A protein surface that mixes glutamates with tryptophans poses two chemical problems at once: carboxylates are costly to strip of water, whereas aromatic rings tend to favor burial. The site examined here, on an HTH hxlR-type domain-containing protein, was such a surface, and the binder was a 124-residue nanobody. All structures and binding outcomes were computed predictions, and none was measured in an experiment.

Target sequence: MKTKQQAIIEKICPLEFAVNTISGKWKIPIIWRINEGEKRPSEMLRGIVSVDRRVLNQQLKELEGDGILSKKSFNELPPRVEYTLTPLGEKLVEVLWKLNAWGELLMEEKANN

Starting nanobody: QVQLVESGGGLVQAGGSLRLSCAASGFDFSDFAMAWFRRAPGKEREFVAAIGARGGRAFYTDSVKGRFTISRDHAKNTVSLQMNSLRPEDTAVYYCAAKRGGEGFGSASDYDYWGQGTRVTVSA

This is the structural model for those sequences.
């Protein structure tokens, strides 16, 4: 919350703000797995190498707080929690797809040199 | 043993439609994301469309967006590509590919299993 509000006050470059929002080891892998249909933290924990539950839950909380994910709690026994992309998160995935394509070009350039 | 077998290619006039199909076997279909890539004569293989393992979103390269639709049928272990409003530049060999869901982003190098391809020719 303060990060977005602070960026508006300070007139930070939107690109730098976006990059900082998705930075770190775990945010992009988490977003991508949710985009491919994983909804429960337990599914993501099994699939992302070396992330533990505490770290995963903190990353999910941050992504929710940034408006990228939406959290739903279900009245079940035991309780079930699911995460989905918000409309903003869906737009971010489109950007990440294009960024990945650029990354492929960059990797090819380095292999040729 | 994993197998991906494409079908549905052929010759079609510009503006026409084709539906490609890919039959998958040898792995748990629900664990895999599926994609279509294509290789035009004299060019490198390029991404066309992908669909997530667990009912995730479909993604398309810009040049086919709005014209092509990827879908999957878990009961039949198939992925399909409905191609409408075909153009001569869509002429290529189309390949079905599979990767375990959540692994990589969908670059060609992220896909572990490939079909042999089906040829699509779009005449002017």
């Amino acid at each position: 919350m303060k990060t977005k509000q602070q960026a508006i006050i300070e007139k930070i470059c939107p690109l730098e703000f976006a990059v900082n929002t998705i930075s770190g080891k775990w945010k992009i892998p988490i977003i991508w797995r949710i985009n491919e249909g994983e909804k429960r933290p337990s599914e993501m924990l099994r699939g992302i190498v070396s992330v533990d539950r505490r770290v995963l839950n903190q990353q999910l909380k941050e992504l929710e707080g940034d408006g990228i994910l939406s959290k739903k709690s279900f009245n079940e026994l035991p309780p079930r929690v699911e995460y989905t992309l918000t409309p903003l998160g869906e737009k971010l995935v489109e950007v990440l797809w294009k960024l990945n394509a650029w990354g492929e070009l960059l990797m090819e350039e380095k292999a040729n040199n | 043993q994993v197998q991906l077998v494409e079908s549905g290619g052929g010759l079609v006039q510009a503006g026409g439609s084709l539906r490609l199909s890919c039959a998958a076997s040898g792995f748990d279909f629900s664990d895999f994301a599926m994609a279509w890539f294509r290789r035009a004569p004299g060019k490198e293989r390029e991404f066309v469309a992908a669909i997530g393992a667990r009912g995730g979103r479909a993604f398309y390269t810009d040049s086919v967006k709005g014209r092509f639709t990827i879908s999957r049928d878990h009961a039949k272990n198939t992925v399909s590509l409905q191609m409408n409003s075909l153009r001569p530049e869509d002429t290529a060999v189309y390949y079905c590919a599979a990767k375990r869901g959540g692994e990589g982003f969908g670059s060609a190098s992220d896909y572990d299993y490939w079909g042999q391809g089906t040829r699509v020719t779009v005449s002017a």

Residues were numbered sequentially along each chain, without an antibody numbering scheme. In the starting model, the binder's CDR2 lay against target residues N35 to E38 and E90 to W97, while CDR3 reached target I28, W32, E36, N100 and E104. Each candidate was made from, and compared with, the best binder so far, termed the parent sequence.

The first candidate combined G to E at position 101 with S to N at position 107, both in CDR3, and on this prediction binding would be much weaker. In the parent, G101 had grazed target R33 and E36, and S107 had hydrogen-bonded to target N100 and E104. The candidate had no reliable bound arrangement. Repulsion from E36 or a poorly fitting amide could have been responsible, but the two were not separated.

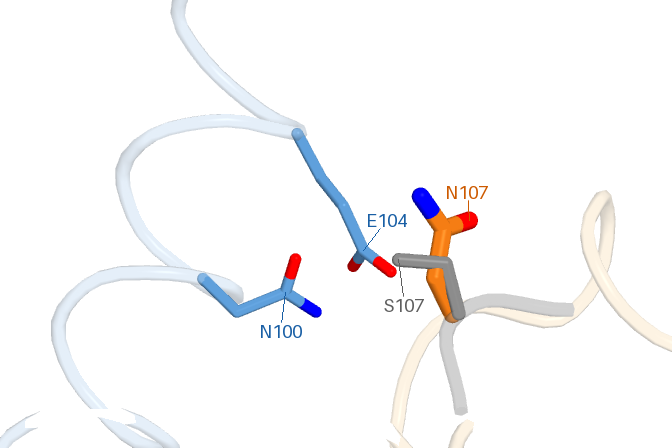
S to N at position 107, overlaid on the parent pose near target N100 and E104, with the old side chain gray, the new one orange and target residues blue. Only one of the repeated predictions is pictured each time, with dashes for its possible hydrogen bonds; some don't hold up in repeat predictions, and the text doesn't count them.

The candidate with G to R at position 55, in CDR2, showed essentially unchanged predicted binding. Glycine had made no consistent contact, whereas arginine hydrogen-bonded to target N35, including its backbone, and formed a salt bridge with target E90. Binder R57 also came to rest against target V93. These additions brought no clear advantage, and the parent sequence was kept.

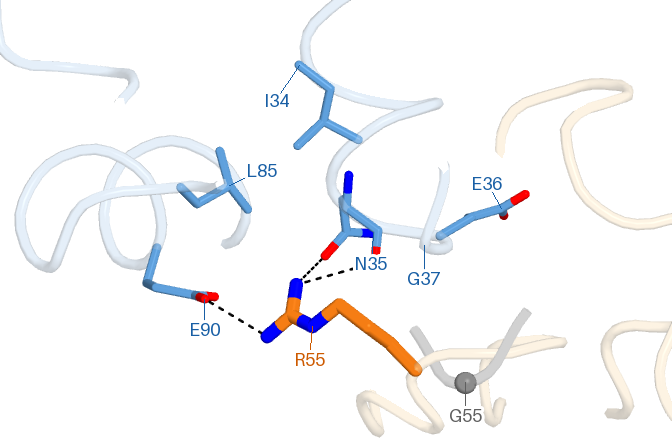
G to R at position 55, with target N35, E36, G37 and E90.

Mutating F to Y at position 105, in CDR3, likely made the nanobody a much looser binder. The phenylalanine had nestled against target I28, W32 and N100, and with tyrosine the complex could not be placed with confidence. The added hydroxyl may have lacked room or a partner in this largely nonpolar patch.

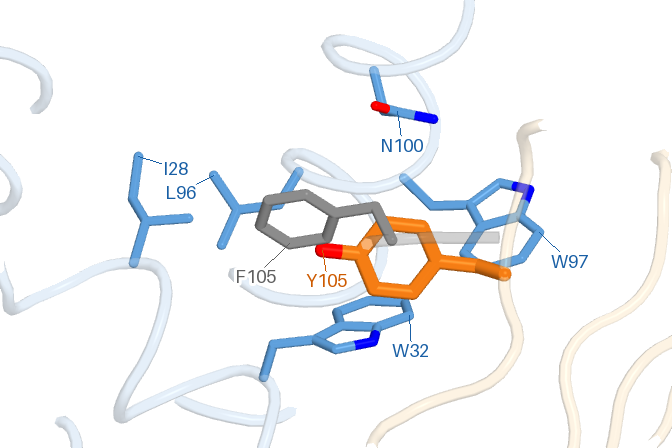
F to Y at position 105, overlaid on the parent pose among target I28, W32, W97 and N100.

For F to V at position 105, the computed verdict was greatly weakened binding relative to the parent sequence. Again no dependable pose emerged. Valine preserved the nonpolar character but was plausibly too short to replace the ring's contacts with target I28, W32 and N100.

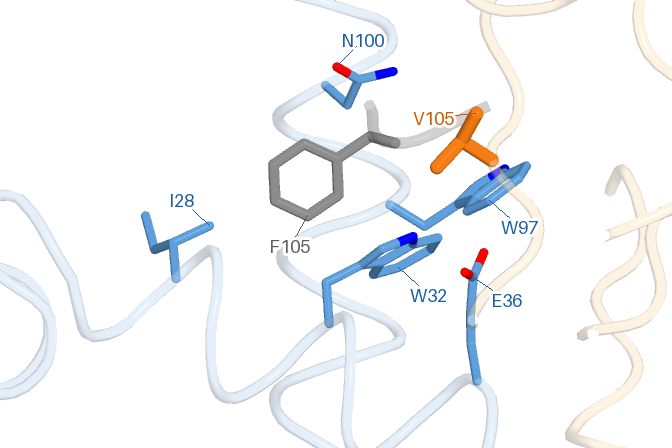
F to V at position 105, overlaid on the parent pose beside target I28, W32, W97 and N100.

As modelled, R to Y at position 54, in CDR2, would make binding far weaker. R54 had formed a salt bridge with target E38, lain against G37 and shared a backbone hydrogen bond with E36. The candidate's placement was uncertain, but removing a positive charge from beside this acidic loop was a reasonable explanation.

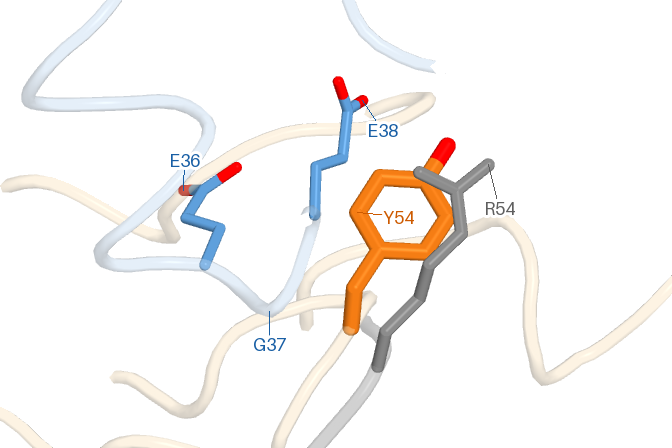
R to Y at position 54, overlaid on the parent pose by target E36, G37 and E38.

The candidate pairing F to I at position 105 with S to R at position 107 showed much poorer predicted binding and no well-defined complex. It removed both the ring beside target W32 and the small hydroxyl group bonded to target N100 and E104. Arginine might have been too bulky despite the nearby glutamate, but neither mutation could be blamed individually.

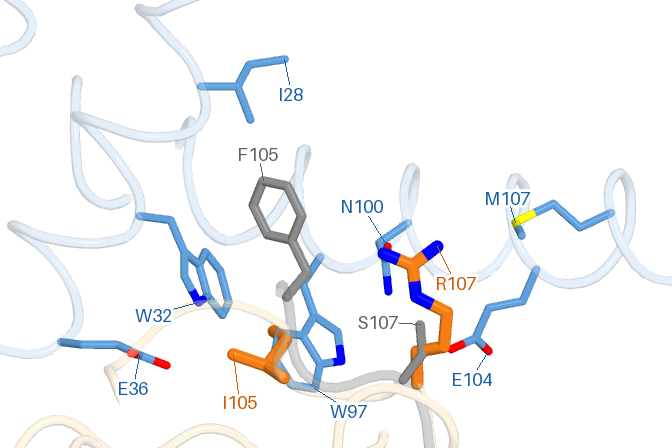
F to I at position 105 and S to R at position 107, overlaid on the parent pose with target W32, N100 and E104.

Changing G to I at position 101 likely produced a tighter binder than the parent sequence. Where glycine had only brushed the target, isoleucine packed against E36 and E38, presumably using the hydrocarbon portions of those glutamates. Binder F105 gained a backbone hydrogen bond to target W32, while binder R54 lost its contact with target G37. This candidate became the parent sequence.

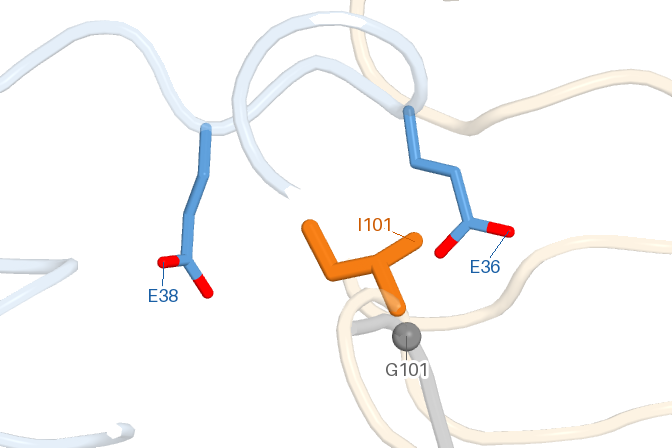
G to I at position 101, with target E36 and E38.

With G to P at position 102, in CDR3, predicted binding was sharply weakened relative to the new parent. The glycine backbone had hydrogen-bonded to target E36, and the proline candidate yielded no trustworthy pose. Proline, with no amide hydrogen and a restricted backbone, may have disrupted that bond or the shape of the loop.

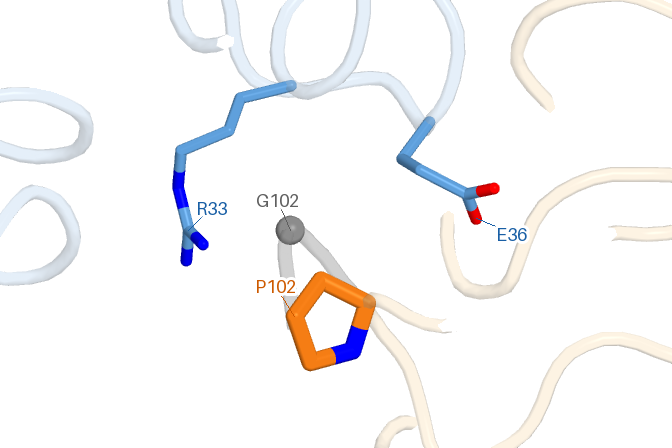
G to P at position 102, with target R33 and E36.

According to the prediction, G to R at position 55 together with F to I at position 105 would make binding stronger. R55 hydrogen-bonded to target N35, lay against N35 and G37, and paired with E90. I105 kept the backbone bond to target W32 and the packing with W32 and N100, while exchanging I28 and L96 for W97. Binder R57 gave up its hydrogen bonds to target N35 and gained one to the E90 backbone.

Both mutations were carried forward, and neither could take sole credit, because their earlier tests had lacked I101. The tolerance of I105 here did suggest that arginine at position 107 had contributed to the loss when those two were paired.

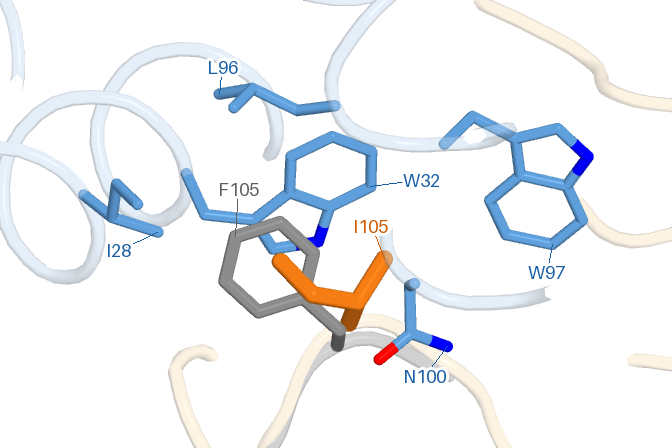
F to I at position 105, with target I28, W32, L96, W97 and N100.

The candidate carrying R to Y at position 55 showed far poorer computed binding. Tyrosine settled against target G37 and K39, without the arginine's bonds to N35 or its salt bridge to E90. Binder R57 also lost its links to target V93, E94 and the E90 backbone, suggesting that the disturbance spread along CDR2.

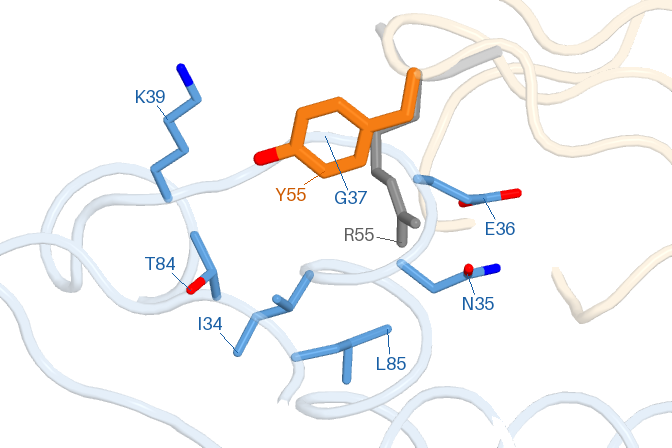
R to Y at position 55, with target N35, G37 and K39.

The mutation I to V at position 101 was predicted to give a much looser binder than the parent sequence. Valine touched the same target residues as isoleucine, E36 and E38, so the contacts did not explain why removing one carbon cost so much.

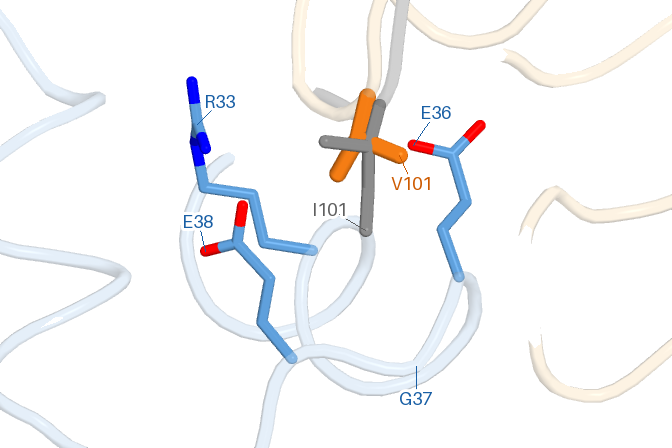
I to V at position 101, with target R33, E36, G37 and E38.

For R to N at position 57, in CDR2, the prediction was weakened binding. Arginine had formed salt bridges with target E90 and E94, bonded to the E90 backbone and rested on V93. Asparagine made only a hydrogen bond to target N35. A short, neutral side chain apparently could not replace the arginine's reach and charge.

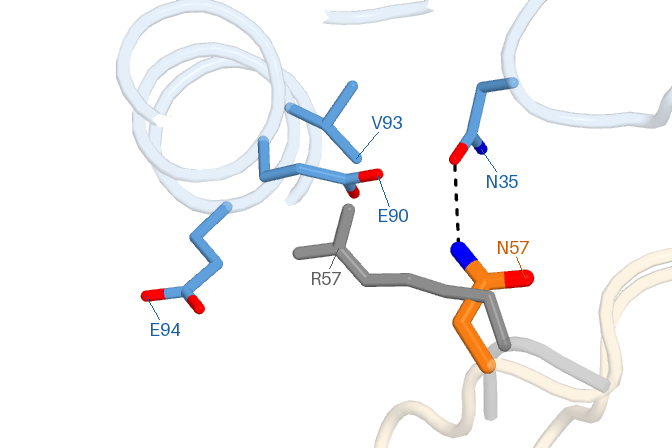
R to N at position 57, with target N35, E90, V93 and E94.

On the computed result, G to A at position 52, in CDR2, would make binding stronger. Alanine turned a marginal contact with target E36 into packing, and the backbone of binder A53 gained a hydrogen bond to the same glutamate. In exchange, binder G102 lost its bond to E36, binder R55 and R57 lost packing with target G37 and V93 respectively, and binder K65 approached the like-charged target K98. A closer fit around E36 may have outweighed these costs. This candidate became the parent sequence.

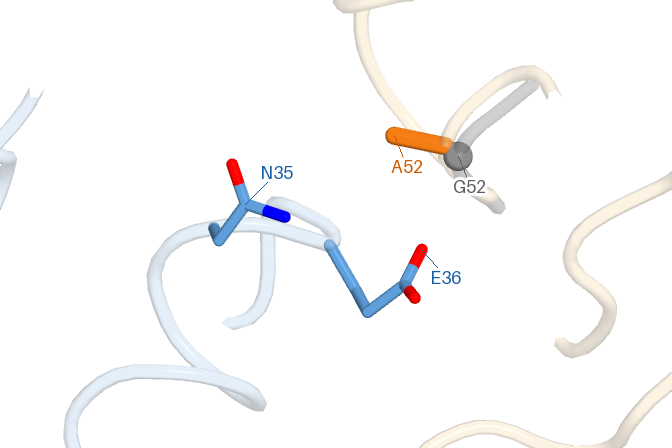
G to A at position 52, with target N35 and E36.

The candidate with R to L at position 57 showed much poorer modelled binding. The salt bridges to target E90 and E94 disappeared, and leucine scarcely reached N35 and V93. Binder R55 shifted its packing from target N35 to E36 and G37. Together with the asparagine result, this pointed to a preference for a long, positive side chain facing the acidic helix.

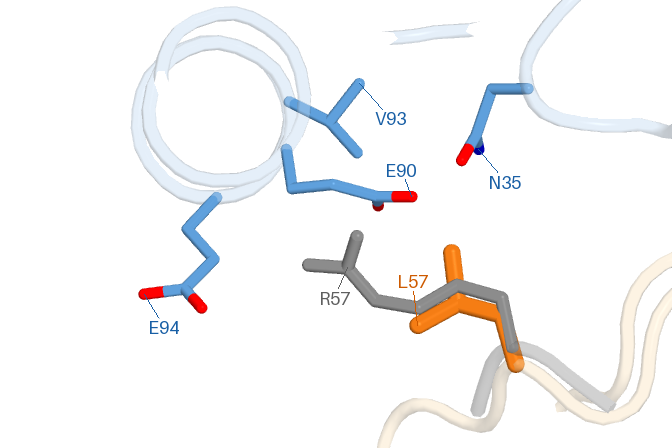
R to L at position 57, with target N35, E90, V93 and E94.

Combining I to P at position 101 with S to R at position 107 was expected to make a far looser binder. In the parent, I101 had covered target R33, E36 and E38, and S107 had bonded to target N100 and E104. The candidate could not be positioned reliably. Proline may have distorted CDR3, arginine may have crowded the target helix, or both.

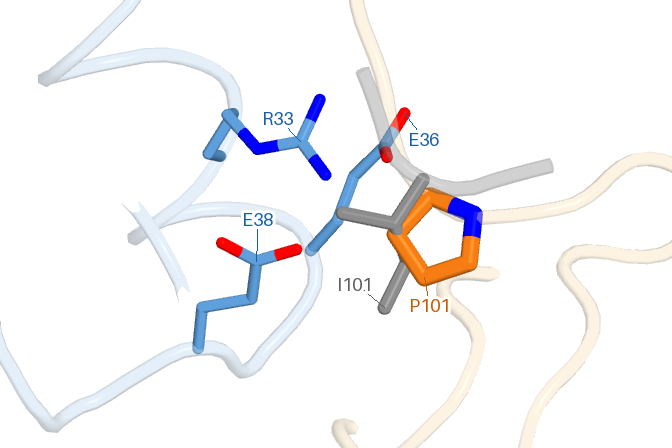
I to P at position 101, overlaid on the parent pose near target R33, E36 and E38.

For R to L at position 55, computed binding was weakened relative to the parent sequence. Leucine lay against target E36 and G37 but offered no polar group to N35 or E90. Binder R57 gained a hydrogen bond to target N35 and lost its salt bridge with E94. As with tyrosine, packing seemed a poor substitute for the arginine's polar contacts.

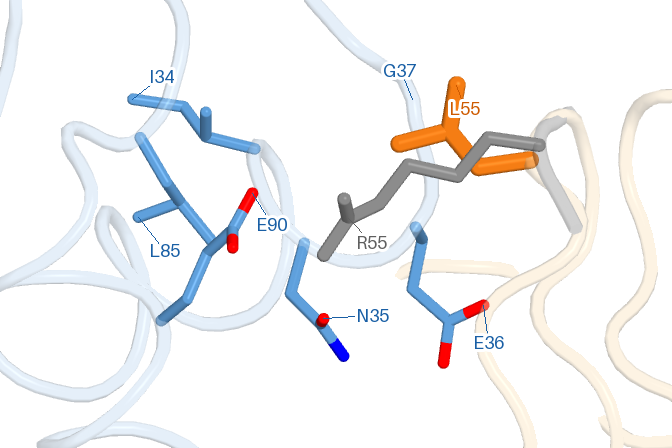
R to L at position 55, with target N35, E36, G37 and E90.

The best design overall carried G to A at position 52, G to R at position 55, G to I at position 101 and F to I at position 105. It was predicted to bind far better than the starting nanobody, and its interface was modelled with confidence.

Final sequence: QVQLVESGGGLVQAGGSLRLSCAASGFDFSDFAMAWFRRAPGKEREFVAAIAARRGRAFYTDSVKGRFTISRDHAKNTVSLQMNSLRPEDTAVYYCAAKRIGEGIGSASDYDYWGQGTRVTVSA

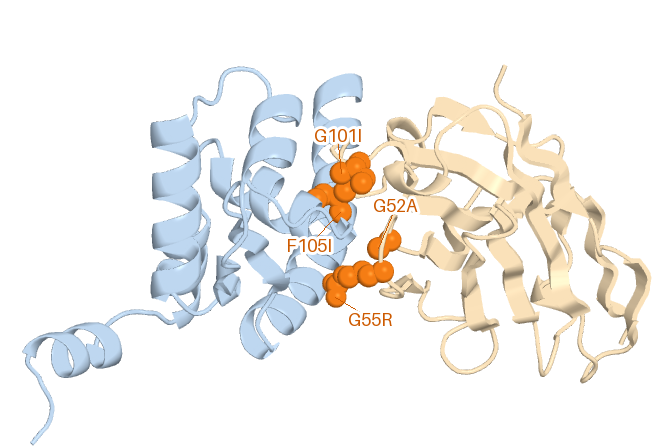
The final complex, with the target pale blue, the binder pale orange and side chains that differ from the start as orange spheres.

Taken together, the predictions favored a positively charged CDR2: arginine at binder position 54, paired with target E38 at the start and E43 at the end, and arginines at 55 and 57 to engage target N35, E90 and E94. Around target E36, which also formed a salt bridge with binder K99, they favored alanine at 52, isoleucine at 101 and retention of glycine at 102. Target W32 and W97 were covered by nonpolar side chains, the unvaried binder F47 and F59 together with position 105, where phenylalanine or, in the later background, isoleucine served. Serine at 107 appeared worth keeping for its bonds to target N100 and E104, although it was never mutated alone. The predictions disfavored the neutral replacements tried for the three arginines, valine at 101, valine or tyrosine at 105 and proline at 102, while the case against glutamate or proline at 101 rested only on paired mutations.